Shaping a nanobody against an addiction module antidote protein

The target is an addiction module antidote protein from Sphingomonadales, or possibly one domain of it. The site of interest combines helical surface with neighboring loops.

Target sequence: MLMEFLTRAPELKSLPGDHLRVVRGMRFWVAAHRLGGCPVAALRGQLGCARAAAHLHLLLEEIGAAWPDPFAVSPPCCGQLSHDERTLAEMIGFASAGDRPAFDRLLCEMISADERERLFHSARVLSDLLPAC

The binder is a 117-residue nanobody with binding loops CDR1, CDR2 and CDR3.

Starting sequence: EVQLVESGGGLVQPGGSLRLSCVGSGRSFSLNLIGWYRQAPGQEPEFLARISYSGRTAYADSVKGRFTISRDLAKSTVYLQMDYLKPEDTAVYYCNADFIFAGIDAWGQGTQVTVSS

This is the structural model for those sequences.
């Protein structure tokens, strides 16, 4: 019972498939930055779609511009989600549902209204592209 | 990669002011938290101030009220305005870029600030 409460938050593999690919894509995108590789190519490898990869790249750059503190990204092999990775998955989910109020509640304590507008738009576009991948 | 160049150091009398500049180039400047540090010989670098792309700032208690960090996005430049300088502020001043996704640090070459009569 107590251990179930401690593990209620989803692990990487318990995410819906589109969310799993986004989080894993971000992990490889970060790795490519660290190793001097091509970050967009890393996303393309994980998503299977060039257009979705371009839009996830845009979203990640917008996150980097908007976040007030470091965004914690786990290594590609890690089975657990960081708090920030969970936030990214929730952003995609609320944007996919068109639920702007929930998206704002998730982010308004740290992200300005203008930044949230850009993030919501980018996340919606990405979420529209992911099913066809 | 991000490359950083500091400038604006020099000799100043106690109570004086200096403005340091950190010009960034290379990989997207917006993905980095930009900070200022200083180091006296034989010491670890001391954090002074940091600014995010969104403009949020943080300061060490030792310089709060005397130092101000700011940025000019069009020039890819971060500034450190230092007022009411004291001999204890004498050090090499470095800017640093920290990849916001917890990755790569980049450091400038440093600029000397000397506060003496």
């Amino acid at each position: 019972m107590l251990m179930e409460f401690l593990t209620r938050a989803p692990e990487l593999k318990s995410l819906p498939g589109d969310h799993l690919r986004v989080v894993r894509g971000m992990r490889f995108w970060v790795a490519a930055h660290r190793l001097g590789g091509c970050p967009v190519a890393a996303l393309r490898g994980q998503l299977g779609c060039a257009r979705a990869a371009a839009h996830l790249h845009l979203l990640l750059e917008e996150i980097g511009a908007a976040w007030p503190d470091p965004f914690a990204v786990s290594p590609p092999c890690c089975g657990q989600l960081s708090h920030d990775e969970r936030t990214l998955a929730e952003m995609i989910g609320f944007a996919s549902a068109g639920d702007r109020p929930a998206f704002d509640r998730l982010l308004c304590e740290m992200i300005s209204a203008d930044e949230r507008e850009r993030l919501f738009h980018s996340a919606r576009v990405l979420s529209d592209l992911l099913p066809a991948c | 990669e991000v490359q950083l160049v500091e400038s604006g150091g020099g000799l100043v009398q106690p109570g004086g002011s200096l403005r340091l500049s950190c010009v960034g180039s290379g990989r997207s400047f917006s993905l980095n938290l930009i900070g200022w540090y200083r180091q006296a010989p034989g010491q670890e670098p001391e954090f002074l101030a940091r600014i995010s792309y969104s403009g949020r700032t943080a300061y060490a208690d030792s310089v709060k009220g005397r130092f101000t960090i700011s940025r000019d996005l069009a020039k890819s430049t971060v500034y450190l305005q230092m007022d009411y300088l004291k001999p204890e502020d004498t050090a090499v001043y470095y800017c640093n870029a920290d990849f916001i996704f917890a990755g790569i640090d980049a450091w400038g070459q440093g600029t000397q600030v000397t506060v003496s009569s």

Residues are numbered sequentially along each chain, not by an antibody scheme. All structures and binding changes here are computed, and none has been checked by experiment. Each variant is made from the running best and compared with it. Swaps are always in the binder, and the residues they touch are the target's.

We begin with Y53G/I100V, in CDR2 and CDR3. The starting design has no reliable placement on the target, so the old contacts are unknown. Carrying these swaps, the binder forms a predicted interaction that roughly matches the running best's. Gly53 grazes Ala65, while Val100 rests on Gly64 and Pro70 and hydrogen-bonds to Phe71, backbone to backbone. These contacts bring no clear gain, and the starting design stays.

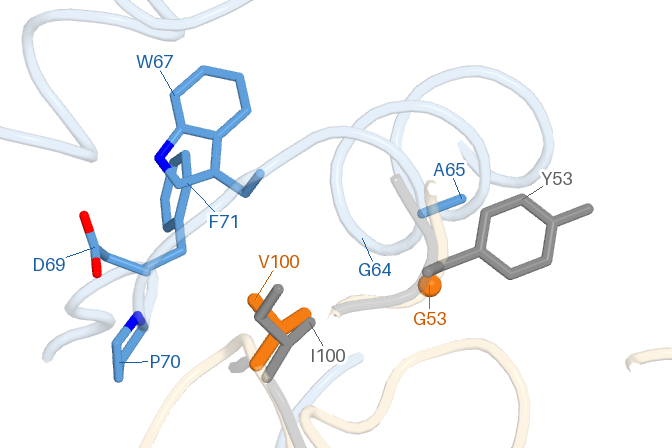
Y53G/I100V near the target's Gly64, Ala65, Pro70 and Phe71, with old side chains gray, new ones orange and target residues blue. Only one of the repeated predictions is pictured each time, with dashes for its possible hydrogen bonds; the text counts only contacts that most of the models share.

Y53G/I104T pairs the same glycine with a different CDR3 swap, again with no old contacts to consult. Judged against the running best, this variant's predicted hold is firmer. Gly53 again brushes Ala65, and Thr104 hydrogen-bonds to Arg34. A hydroxyl plausibly suits that charged neighbor better than isoleucine does, though neither swap is tested alone. Both are carried forward.

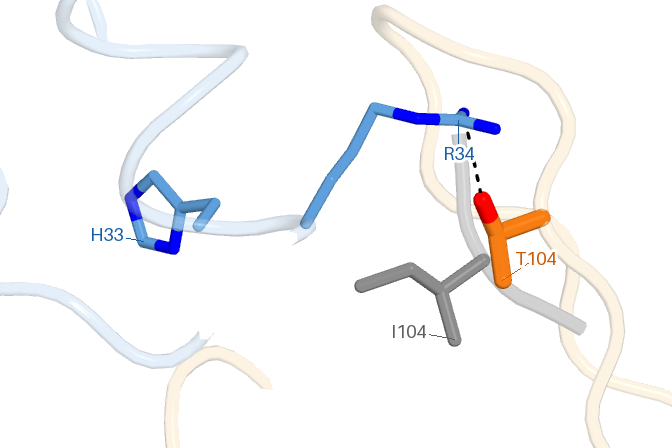
I104T beside the target's His33 and Arg34.

D98I replaces a CDR3 aspartate that has no lasting contact with the target. What it does to predicted binding is strengthen it, and it is kept. Ile98 only skims Pro70, but the binder's Arg27 and Ser54 gain hydrogen bonds to the Gly37 and Ala65 backbones, and its Arg56 gains a salt bridge with Glu115. Ser54 and Arg56 give up packing on Ala66 and Pro68. The benefit seems indirect, perhaps a resettling of the loops.

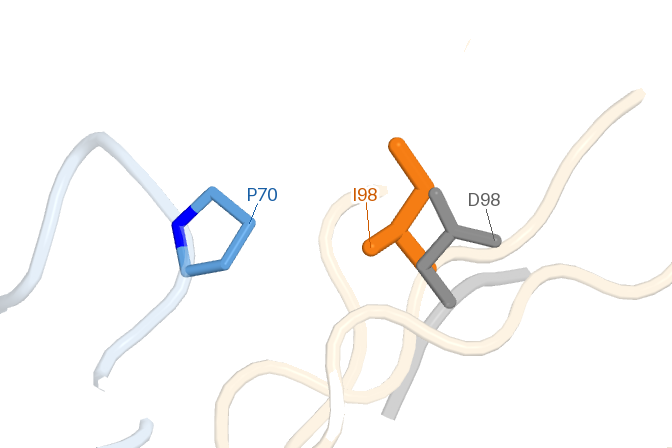
D98I near the target's Pro70.

L31R/F101L alters CDR1's Leu31, which lies against Trp29, Glu61 and Gly64, and CDR3's Phe101, which nestles among Trp29, Val30, Ile63, Gly64, Phe71 and Val73. With these swaps, the modelled interaction is far weaker than the running best's, and no dependable pose remains. Leucine may underfill the ring's hydrophobic pocket, arginine may bring charge where packing is needed, or both.

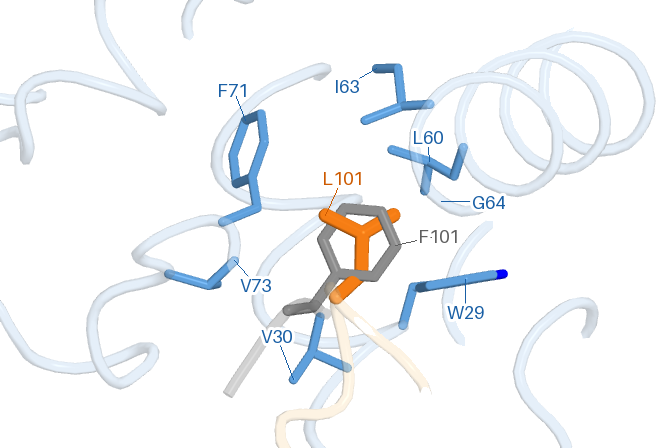
F101L with the target's Trp29, Val30, Ile63, Phe71 and Val73.

R56Y/G103L changes CDR2's Arg56, which bonds to the Met110 backbone and pairs with Glu115, and CDR3's Gly103, which just reaches Pro70. The variant's computed hold is looser. Tyr56 packs on Ala66, Ser112 and Glu115, hydrogen-bonding to Glu115 and the Ser112 backbone, while Leu103 leans on Pro70. These additions may not repay the lost salt bridge, and the binder's Arg27 also lets go of Gly37.

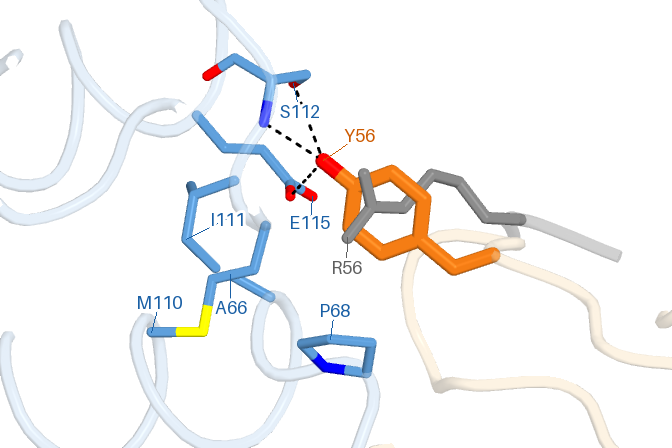
R56Y beside the target's Ala66, Met110, Ser112 and Glu115.

L31I reshapes the leucine lying against Trp29, Glu61 and Gly64. Its predicted effect is to weaken binding. Ile31 keeps Glu61 and Gly64 but misses Trp29, and the binder's Ser28 loses its hydrogen bond to His33. Isoleucine is as large as leucine but branches nearer the backbone, so shape appears to matter here, beyond hydrophobicity.

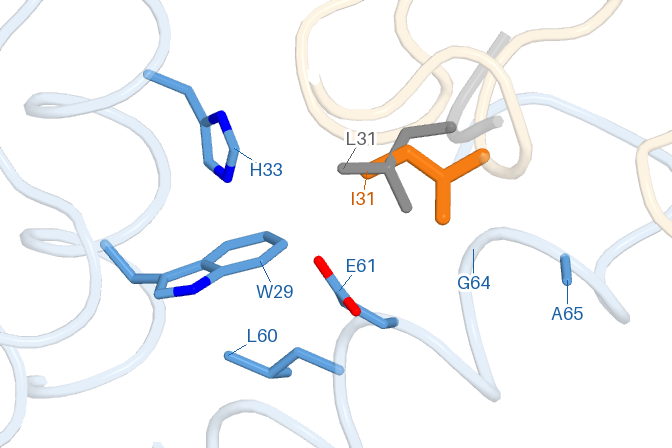
L31I with the target's Trp29, His33, Glu61 and Gly64.

L33V/S54N involves CDR1's Leu33, in faint contact with Pro68, and CDR2's Ser54, which hydrogen-bonds to Glu115 and the Ala65 backbone. Carrying this pair, the binder is expected to interact more weakly than the running best. Val33 makes no lasting contact. Asn54 still bonds to both partners and packs on Ala65, but the backbone-to-backbone bond is gone. Either the shorter valine or the longer asparagine could be responsible.

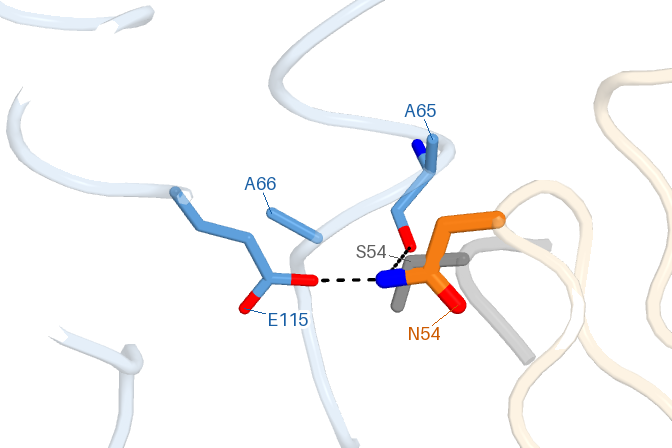
S54N beside the target's Ala65, Ala66 and Glu115.

S54T/I100V revisits that serine along with Ile100, which covers Gly64, Trp67, Asp69 and Pro70 and pairs backbones with Phe71. Against the running best, the modelled hold is firmer, and both swaps are kept. Thr54 retains the backbone pairing with Ala65 and the bond to Glu115, and packs on both and on Ala66. Val100 sits on Gly64, Pro70 and Phe71 with its backbone bond intact, although the binder's Ser28 releases His33. Threonine probably adds packing while preserving a hydroxyl, but the credit cannot be divided.

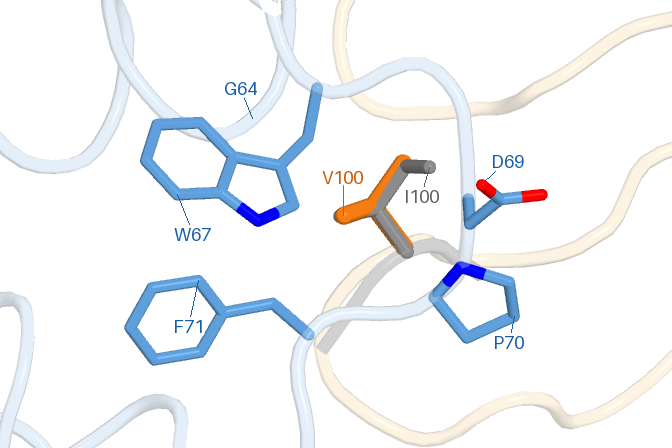
I100V with the target's Gly64, Trp67, Asp69, Pro70 and Phe71.

G53N/F101G changes Gly53, now backbone-bonded to Ala65, and Phe101, whose pocket now includes Leu60. What this does to predicted binding is weaken it greatly. The binder adopts a different pose, with Asn53 grazing His33 and Gly101 hardly reaching Arg34 and Val73. Removing the ring likely removes an anchor, and asparagine may also crowd a spot that suits glycine.

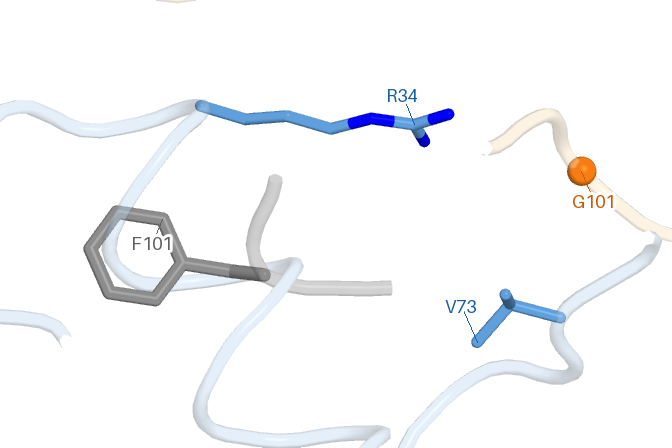
F101G near the target's Arg34 and Val73, with the old binder laid onto the new pose.

F99H/F101V replaces CDR3's Phe99, which rests on His33, and the pocket-filling Phe101. With these swaps, the computed interaction is far weaker than the running best's. His99 moves to Trp29, and Val101 touches Met26, Trp29, Ile63 and Phe71 but misses the rest of the pocket. The binder's Arg50 and Ala102 gain contacts, while its Leu31 leaves Trp29 and Gly64 and its Thr54 leaves Ala66. Valine is probably too small, though histidine may share the blame.

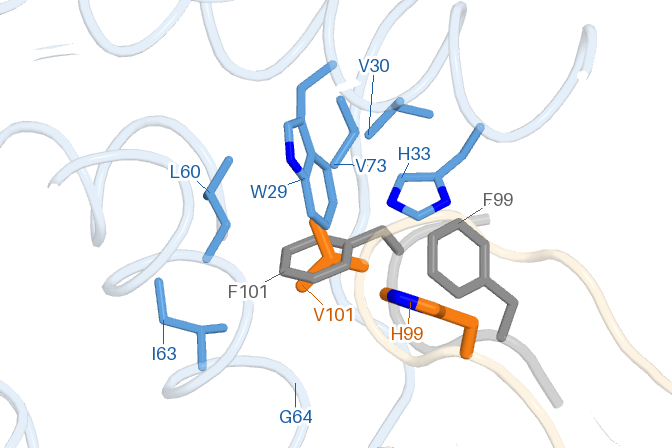
F99H/F101V with the target's Trp29, Val30, His33, Ile63 and Val73.

S28Q/V100T alters CDR1's Ser28, now just brushing His33, and Val100, seated on Gly64, Pro70 and Phe71. The variant's predicted hold is looser. Gln28 packs on His33. Thr100 keeps the Phe71 backbone bond and adds one to the Gly64 backbone, but stops packing on Pro70 and Phe71, suggesting a preference for nonpolar side chains. Despite new packing by the binder's Leu33 and Phe101, the Leu31 contact with Trp29 and the Arg56 salt bridge also disappear.

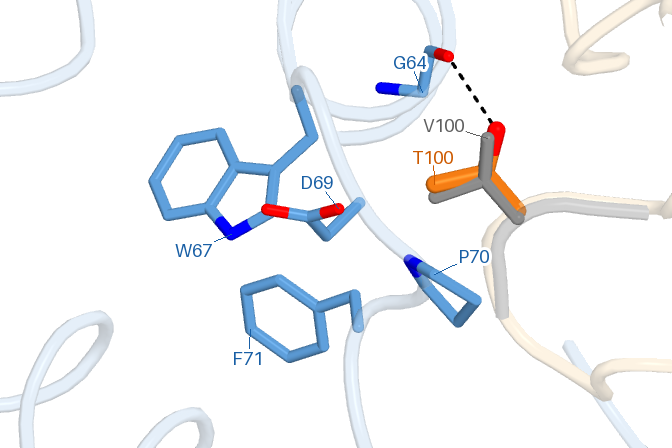
V100T with the target's Gly64, Pro70 and Phe71.

F99Y adds a hydroxyl to the ring resting on His33. Its modelled effect is to weaken binding sharply. Tyr99 still lies on His33, but the binder's Leu31 loses Trp29. The contacts do not explain so large a drop; perhaps the hydroxyl has no room.

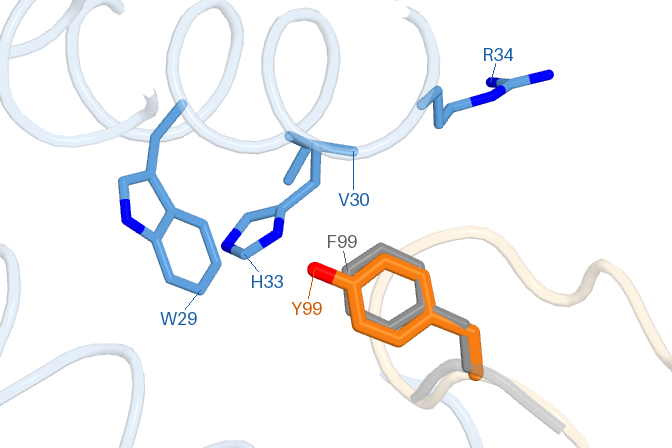
F99Y with the target's Trp29, Val30, His33 and Arg34.

S52T/A102T enlarges CDR2's Ser52, which skims Ala65 and Trp67, and CDR3's Ala102, which packs on Arg34. Carrying both, the binder forms a predicted interaction stronger than the running best's, so they are kept. Thr52 also brushes Ala66 and Pro68, and Thr102 stays on Arg34. The binder's Ser28 regains its bond to His33, while Arg56 adds a bond to the Ala66 backbone and packs on Glu115. One or both threonines may steady the loops.

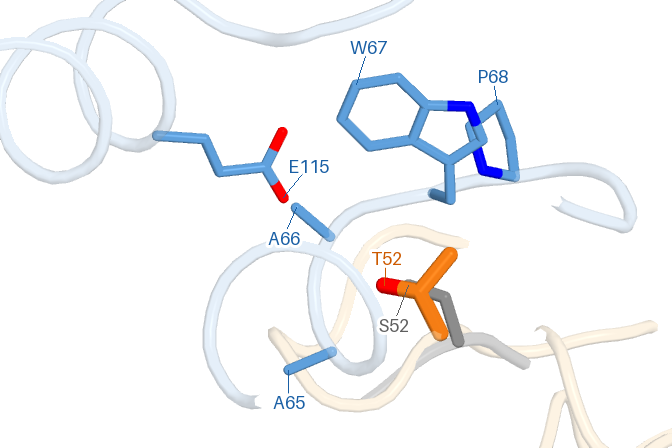
S52T near the target's Ala65, Ala66, Trp67 and Pro68.

L31Y/F99T changes Leu31, against Trp29, Glu61 and Gly64, and Phe99, against His33. Judged against the running best, the expected hold is looser. Neither new residue keeps a lasting contact. The binder's Phe29 settles on Trp29 and His33 and its Asn32 on Gly64, but Ser28 loses its bond and Phe101 loses Val73. Tyrosine may be too bulky and threonine too short.

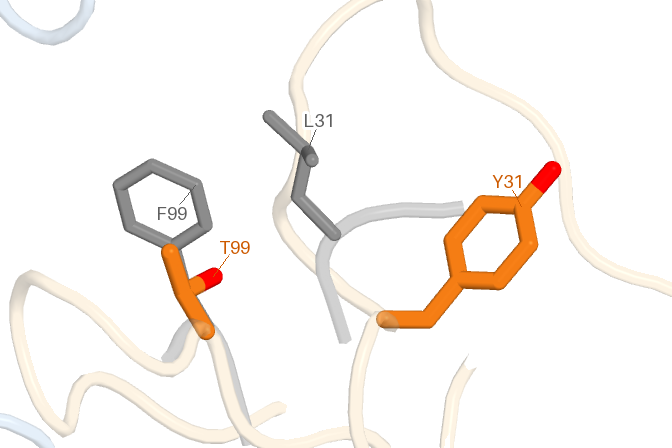
L31Y/F99T with the old binder laid onto the new pose and no target residue near enough to draw.

R27Y/V100Y replaces CDR1's Arg27, which grazes Pro39, and Val100, packed on Gly64, Pro70 and Phe71. What this does to predicted binding is weaken it severely, leaving no trustworthy pose. A large ring may not fit where valine pairs backbones with Phe71, though losing the arginine could contribute.

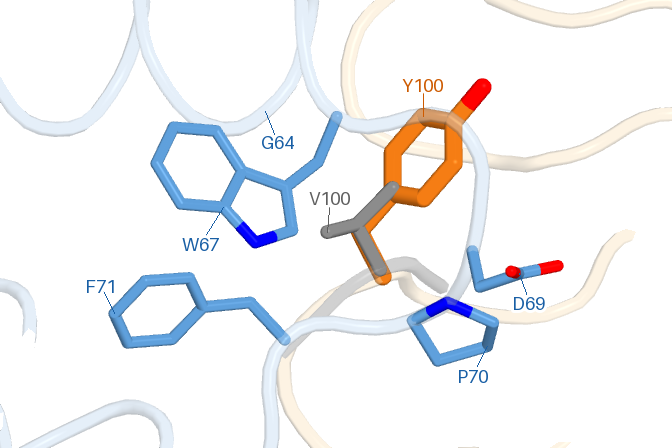
V100Y with the target's Gly64, Trp67, Asp69, Pro70 and Phe71.

The overall best carries S52T/Y53G/S54T/D98I/I100V/A102T/I104T. It is predicted to bind far better than the start, with a confidently modelled interface.

Final sequence: EVQLVESGGGLVQPGGSLRLSCVGSGRSFSLNLIGWYRQAPGQEPEFLARITGTGRTAYADSVKGRFTISRDLAKSTVYLQMDYLKPEDTAVYYCNAIFVFTGTDAWGQGTQVTVSS

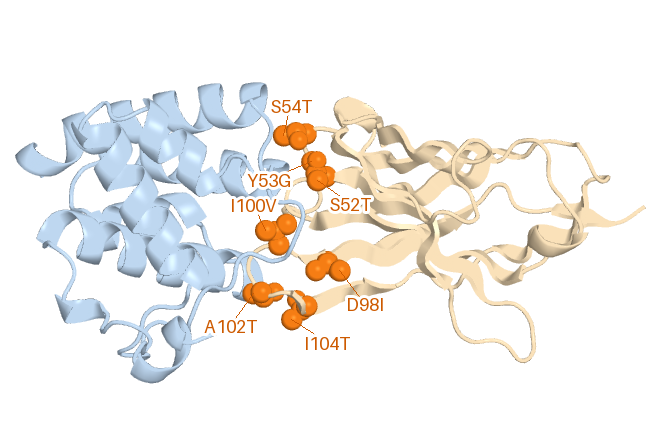
The whole final complex, with the target pale blue, the binder pale orange and side chains that differ from the start as orange spheres.

The predictions favor a binder with a hydrophobic anchor: Phe101 filling the target pocket of Trp29, Val30, Leu60, Ile63, Gly64, Phe71 and Val73. Beside it, they favor a compact nonpolar residue at 100, with binder positions 100 and 101 pairing backbones with Phe71 and Val73. Phe99 on His33 and Leu31 on Trp29 appear to need precise shapes, since even close substitutes fare worse alone.

Around this core, the models favor the binder's Gly53 and Thr54 along the Ala65 backbone, with Thr54 and a positively charged Arg56 engaging Glu115. They also favor threonines at binder positions 52, 102 and 104, and isoleucine over aspartate at 98. They disfavor shrinking Phe101, making position 100 polar or bulky, and giving up the salt bridge, although those lessons come from paired swaps.